Varying an antibody Fv against a bacterial GIY-YIG protein

The most distinctive residue of this site is a leucine just before the end of the target sequence, where the antibody's CDR-H1 and CDR-H3 meet. The target is a bacterial GIY-YIG domain-containing protein, or possibly one domain of it. All structures and binding effects here come from a prediction model, not from measurement.

Target: MVWSLYILRCGDGTLYTGVATDVARRLGEHQAQGPKAAKYVRGRAPLELVHTREVGTRSEALKEEWRIKRLSRAQKEALLLV

Starting Fv: VH: QVQLVQSGAEVKKPGSSVKVSCKASGGSSRLPGVSWVRQAPGQGLEWMGWIMTVLNTTNYAQKFQGRVIITADESSNTAYMELNSLKSEDTAVYYCAKKTPLKIGGGPTVYSYELTIWGQGTMVTVSS VL: DIVLTQTPLSLPVSLGDQASISCRSSQSLLDINGYNNLHWYLQKPGQSPKLLIYKASNRLSGVPDRFSGSGSGTDFTLKISRVEAEDLGVYFCSQDTYNYRATFGAGTKLELK

Numbering is sequential along each chain, with antibody residues marked VH or VL and target residues unmarked. Each round modifies the working design, meaning the best so far, and only improvements carry forward.

We begin with VH K99->V + VH T100->L, after which the target is predicted to be bound far worse. VH K99 in CDR-H3 originally lies against L81 and V82, hydrogen bonding to L81 backbone to backbone, while VH T100 only grazes L81. The variant cannot be placed reliably, and neither change can be blamed alone.

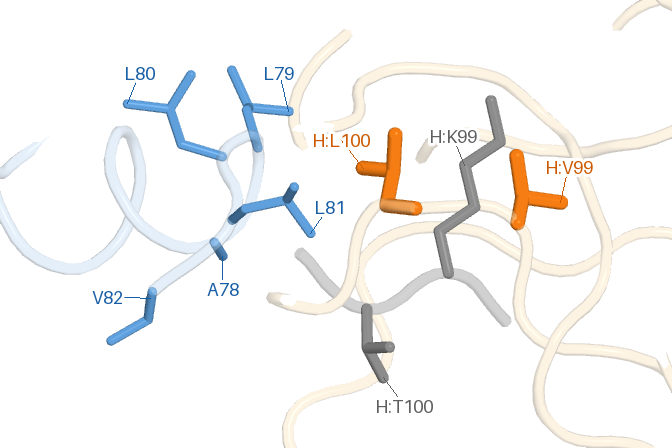
VH K99->V + VH T100->L beside target A78 to V82, with old side chains gray, new ones orange and target residues blue. Dashes in these pictures mark polar contacts in a single prediction; the text goes by what most predictions agree on, which may be fewer bonds.

The single VH K99->L variant is expected to lose much of its affinity, again with no dependable binding mode. Leucine could offer the same backbone bond, so the lysine side chain probably matters through its reach or its influence on loop shape.

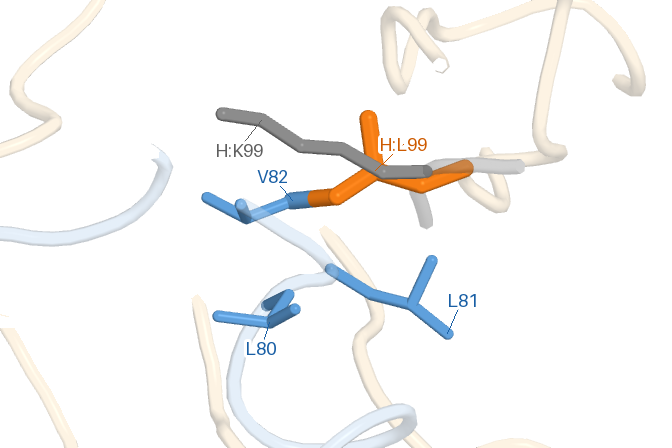
VH K99->L with target L80, L81 and V82.

With VL Y100->R + VL A102->V included, the binder is predicted to track the working design closely. VL Y100 rests on R53, whereas the arginine merely brushes T52, and VL 102 has no lasting contact either way. The backbone bond from VH K99 to L81 also disappears, suggesting that this bond alone is not decisive.

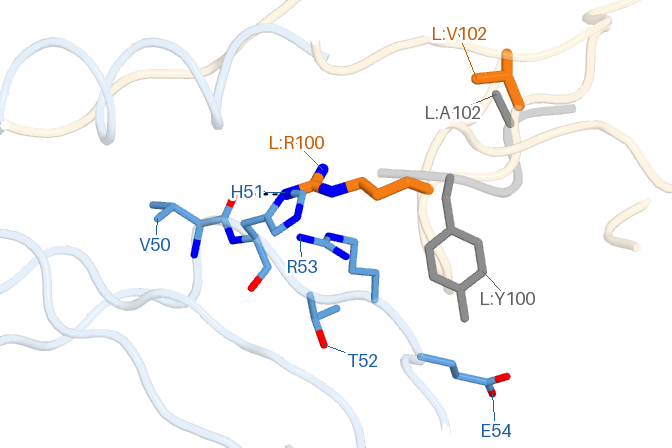
VL Y100->R + VL A102->V with target V50 to E54.

For the binder carrying VH L55->D + VH T57->H, modelled association is strongly disfavored. VH L55 in CDR-H2 nestles among helical R67, I68 and L79, its backbone bonding to R67, while VH T57 skims R53, E64 and R67. No reliable complex emerges. Putting a carboxylate against hydrophobic side chains is a plausible cause, though the histidine may contribute.

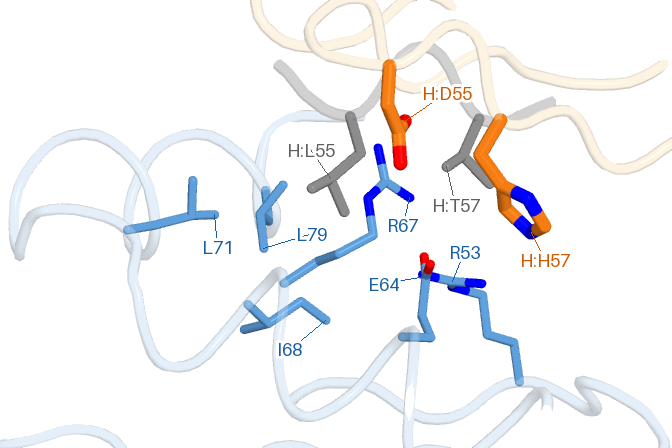
VH L55->D + VH T57->H laid onto the earlier pose, near target E64, R67, I68 and L79.

Following VH Y113->L + VL N33->Y, predicted binding is far weaker. VH Y113 normally hydrogen bonds to R9 and covers L80 and L81. VL N33 in CDR-L1 sits on strand residues E48 and L49 and bonds to the L49 backbone. Both polar anchors are replaced, and the model finds no convincing arrangement.

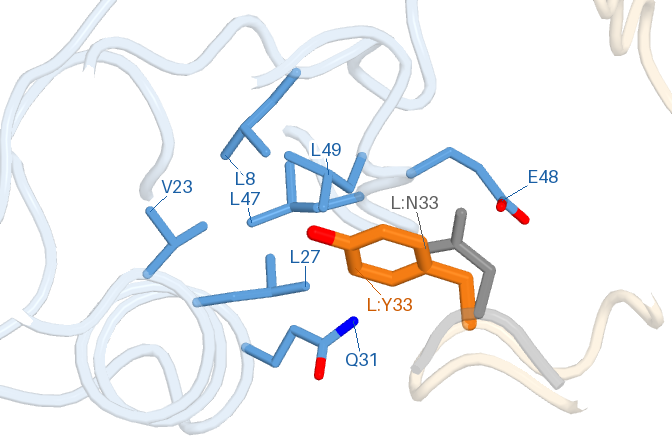
VL N33->Y laid onto the earlier pose, near target L27, Q31, E48 and L49.

The VH V34->M + VH K99->L variant suffers a large loss of computed affinity. VH V34 only grazes V82 beforehand, and the variant has no trustworthy placement. Methionine evidently does not rescue the leucine at VH 99.

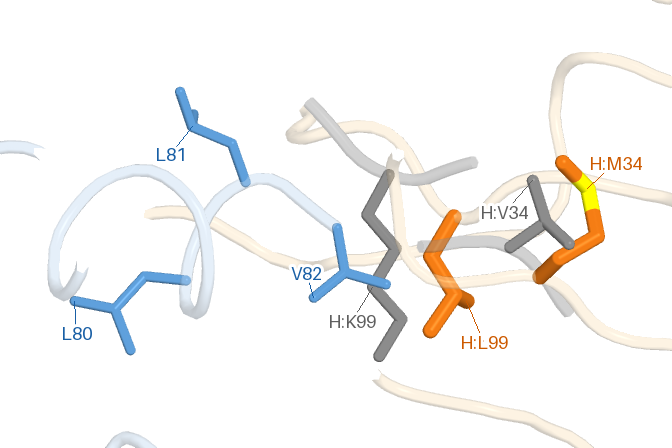
VH V34->M + VH K99->L with target L80, L81 and V82.

With VL N33->L alone, the binder is expected to fall far behind the working design. Leucine is close to asparagine in size, but its side chain cannot hydrogen bond to the L49 backbone, which may be why no credible complex forms. Tyrosine would not reproduce that short amide's geometry either.

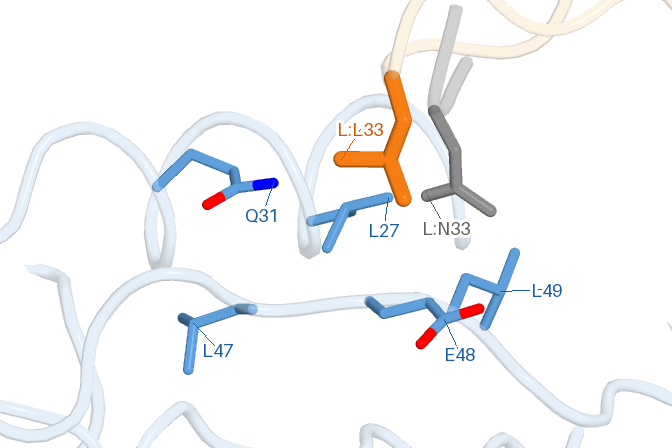
VL N33->L with target L27, Q31 and L47 to L49.

For VL Y98->G + VL N99->G, predicted association is on par with the working design, still the starting Fv. In CDR-L3, the VL Y98 ring's packing against L49 and T52 dwindles to a light touch on T52, and VL 99 stops brushing V50 and H51. These side chains seem dispensable here.

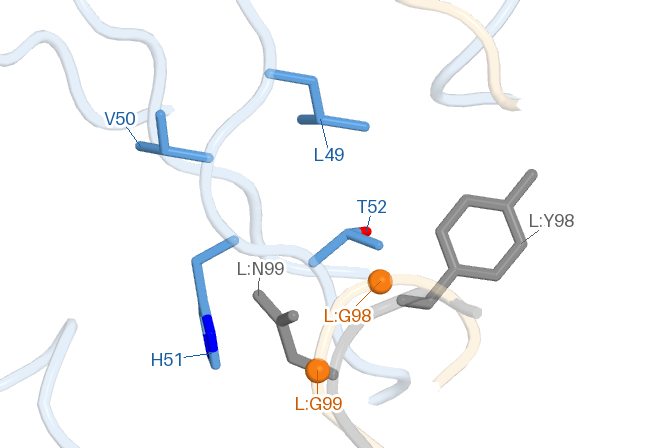
VL Y98->G + VL N99->G with target L49 to T52.

After VH V110->P + VL N37->S, the target is predicted to be bound better, and this becomes the working design. VH 110 just reaches E48 before and after, and VL 37 has no stable contact, but VL Y98 gains packing against V50. The benefit is probably indirect, perhaps from proline stiffening CDR-H3 or serine letting CDR-L1 settle.

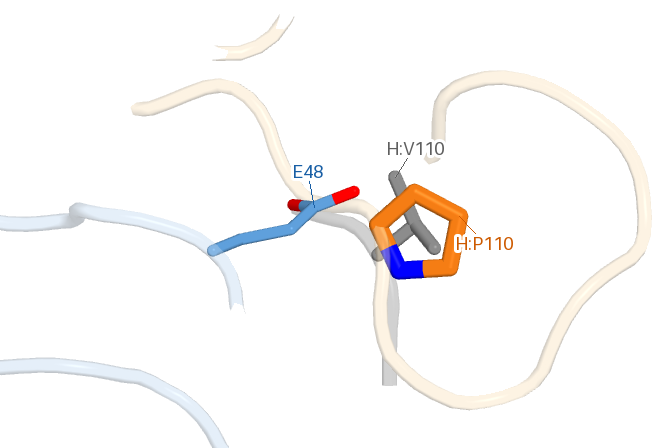
VH V110->P beside target E48.

The VL Y100->G variant is expected to keep the working design's affinity. By now the tyrosine has no persistent target contact, and neither does glycine. VH T57 gains a hydrogen bond to E64 and VL N99 meets R53, without a clear net benefit, so the change is not kept.

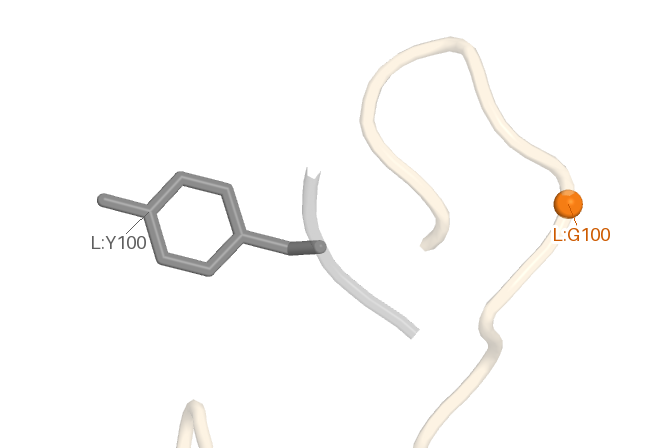
VL Y100->G, with the old binder laid onto the new pose and no target residue close enough to draw.

As long as VH W50->Y + VH T109->S is included, the binder is predicted to underperform the working design. Either ring at VH 50 contacts V82, while serine at VH 109 keeps R9 but gives up G11. VH P108 picks up P46, and VL Y98 loses V50. The smaller side chains may fill the interface less well.

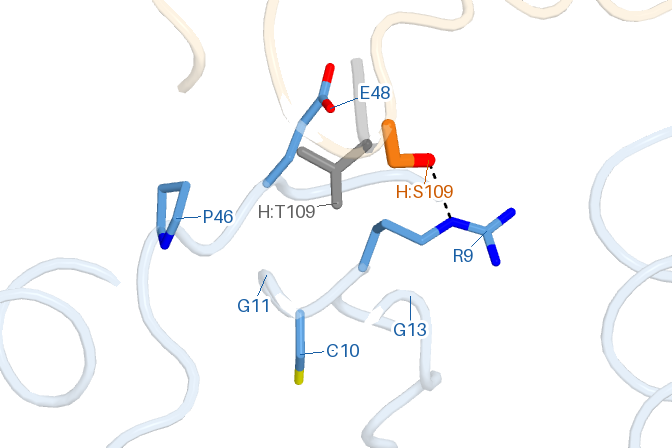
VH T109->S with target R9, G11, P46 and E48.

For the binder carrying VL I32->L + VL Y100->G, modelled association is favored, and both changes join the working design. VL L32 retains A24, L27 and L49 and also reaches V23, while VL 100 remains uninvolved. VH T57 bonds to E64, and VL Y98 leaves V50. Since the glycine alone is neutral, leucine's fit to this hydrophobic patch is the likelier source of the gain.

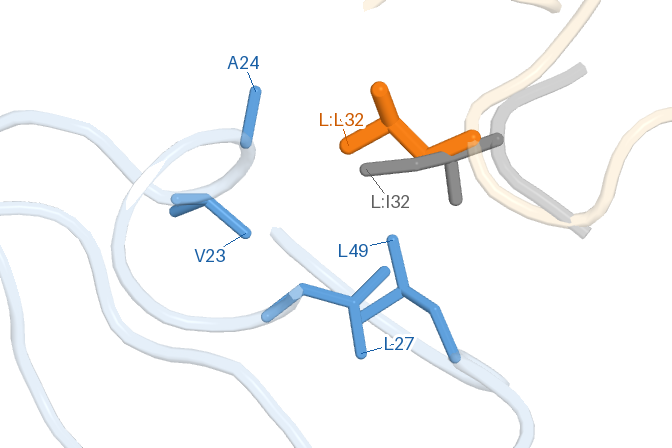
VL I32->L with target V23, A24, L27 and L49.

Following VH V34->A + VH K98->Y, predicted binding improves, so both are kept. VH 34 still only grazes V82, and VH 98 likewise L81. The contacts do not explain this gain or show which change supplies it.

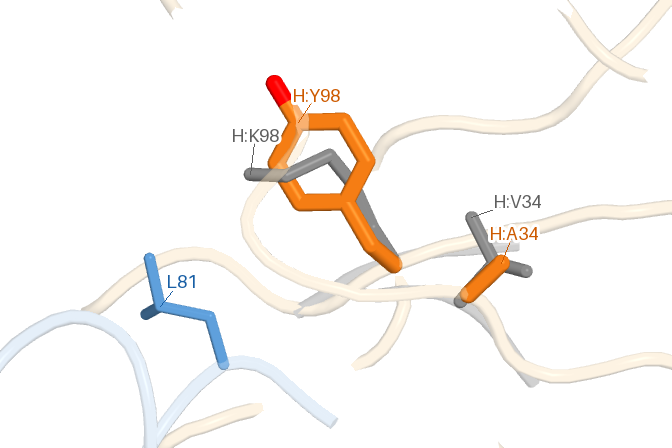
VH V34->A + VH K98->Y near target L81.

The VH M52->H variant is predicted to lose affinity sharply. Methionine spans H51, L79 and V82, while histidine drops H51 and adds a hydrogen bond to the L79 backbone. Its neighbors rearrange: R53 passes from VH W50 to VH L55, and VH V54 trades L71 and Q75 for R67 and L79. A rigid polar ring apparently suits this spot less well than a flexible nonpolar chain, despite the new bond.

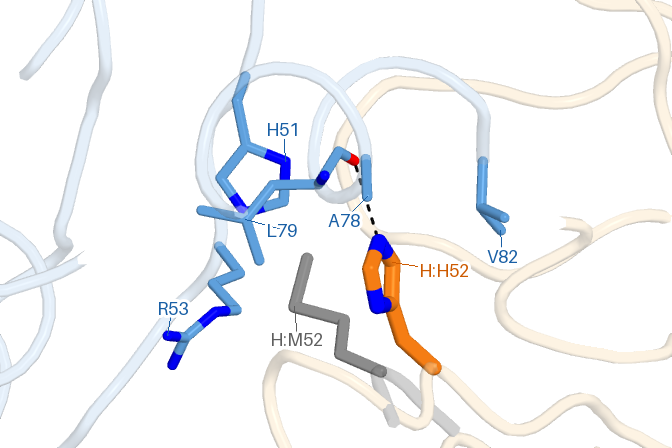
VH M52->H with target H51, R53, L79 and V82.

With VH P110->L + VH Y113->E included, the binder is expected to trail the working design badly. VH E113 forms a salt bridge with R9 and keeps L80, but no longer covers L81. Contact between VH 110 and E48, by now close, loosens, and VL N99 leaves R53, though VH V54 gains L79. Charge pairing seems unable to make up for losing the aromatic ring, the proline or both.

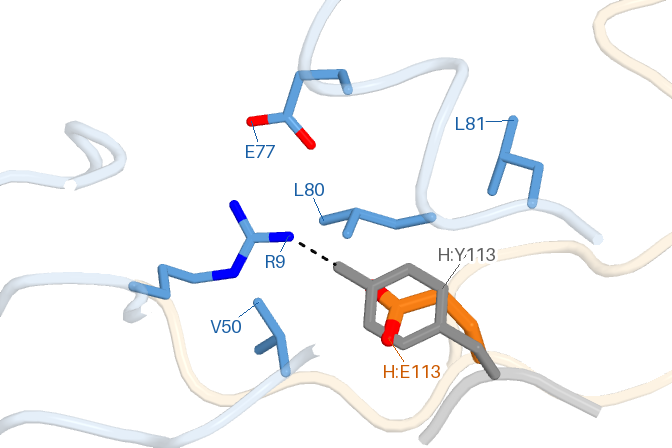
VH Y113->E with target R9, L80 and L81.

For VL T97->D, computed association is favored over the working design, and the change is kept. Threonine has no regular contact and aspartate only brushes T52, but neighboring VL Y98 now lies against V50 and H51 and makes a backbone hydrogen bond with H51, as VL N99 leaves R53. The aspartate probably helps by seating CDR-L3 along the target strand.

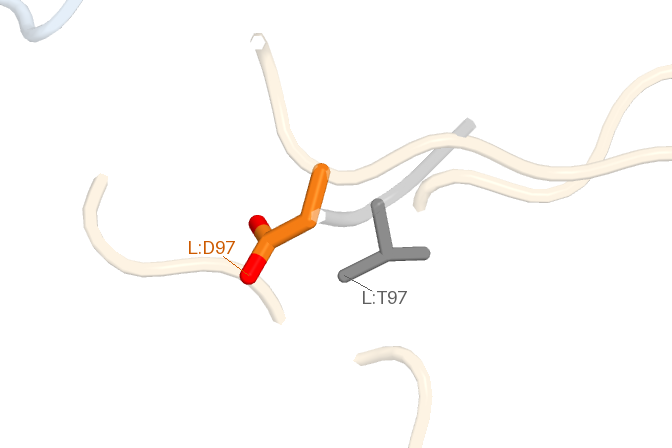
VL T97->D, with no target residue close enough to draw.

After VH Y113->V + VL D97->S, the target is predicted to be bound far worse. VH V113 retains L81 but loses R9 and L80, and VL S97 drifts off T52. VH M52 loses H51, and the bonds from VH T57 to R67 and VH K99 to L81 vanish. New contacts from VH P108 and VH T109 around E48 and V50 do not compensate. Valine likely lacks the reach to bridge R9 and the leucines, but removing the helpful aspartate may also cost.

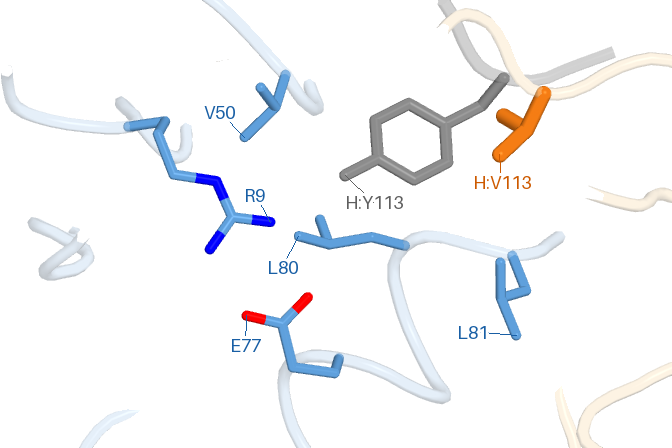
VH Y113->V with target R9, V50, L80 and L81.

The best design overall carries VH V34->A + VH K98->Y + VH V110->P + VL I32->L + VL N37->S + VL T97->D + VL Y100->G. Its interface is confidently modelled, and it is predicted to bind far better than the start.

Final Fv: VH: QVQLVQSGAEVKKPGSSVKVSCKASGGSSRLPGASWVRQAPGQGLEWMGWIMTVLNTTNYAQKFQGRVIITADESSNTAYMELNSLKSEDTAVYYCAYKTPLKIGGGPTPYSYELTIWGQGTMVTVSS VL: DIVLTQTPLSLPVSLGDQASISCRSSQSLLDLNGYNSLHWYLQKPGQSPKLLIYKASNRLSGVPDRFSGSGSGTDFTLKISRVEAEDLGVYFCSQDDYNGRATFGAGTKLELK

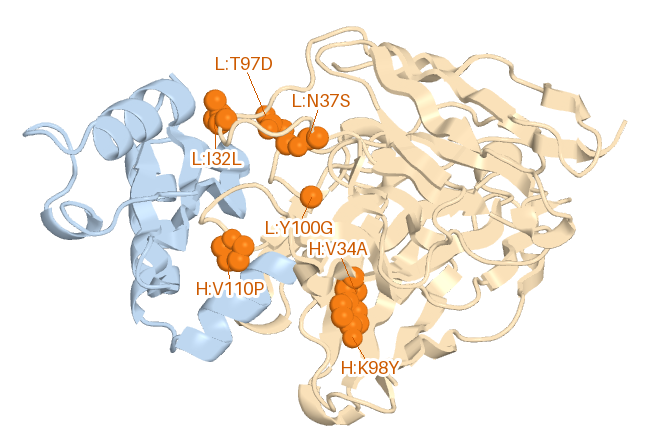
The final complex, with the target pale blue, the binder pale orange and side chains that differ from the start as orange spheres.

The predictions favor a binder that covers the target's hydrophobic C-terminal stretch and adjoining helix with nonpolar side chains, here VH P32, VH W50, VH M52, VH V54 and VH L55, while VH T57 hydrogen bonds to E64 and R67. Around L81 they favor the long lysine at VH 99 and a tyrosine at VH 113 that also bonds to R9. On the strand side they favor leucine at VL 32, a small amide at VL 33 for the L49 backbone, and aspartate at VL 97, with further gains from paired changes that hardly touch the target.

They disfavor leucine at VH 99 or VL 33 and histidine at VH 52. Aspartate at VH 55 and nonaromatic residues at VH 113 also look best avoided, although those appear only alongside other changes.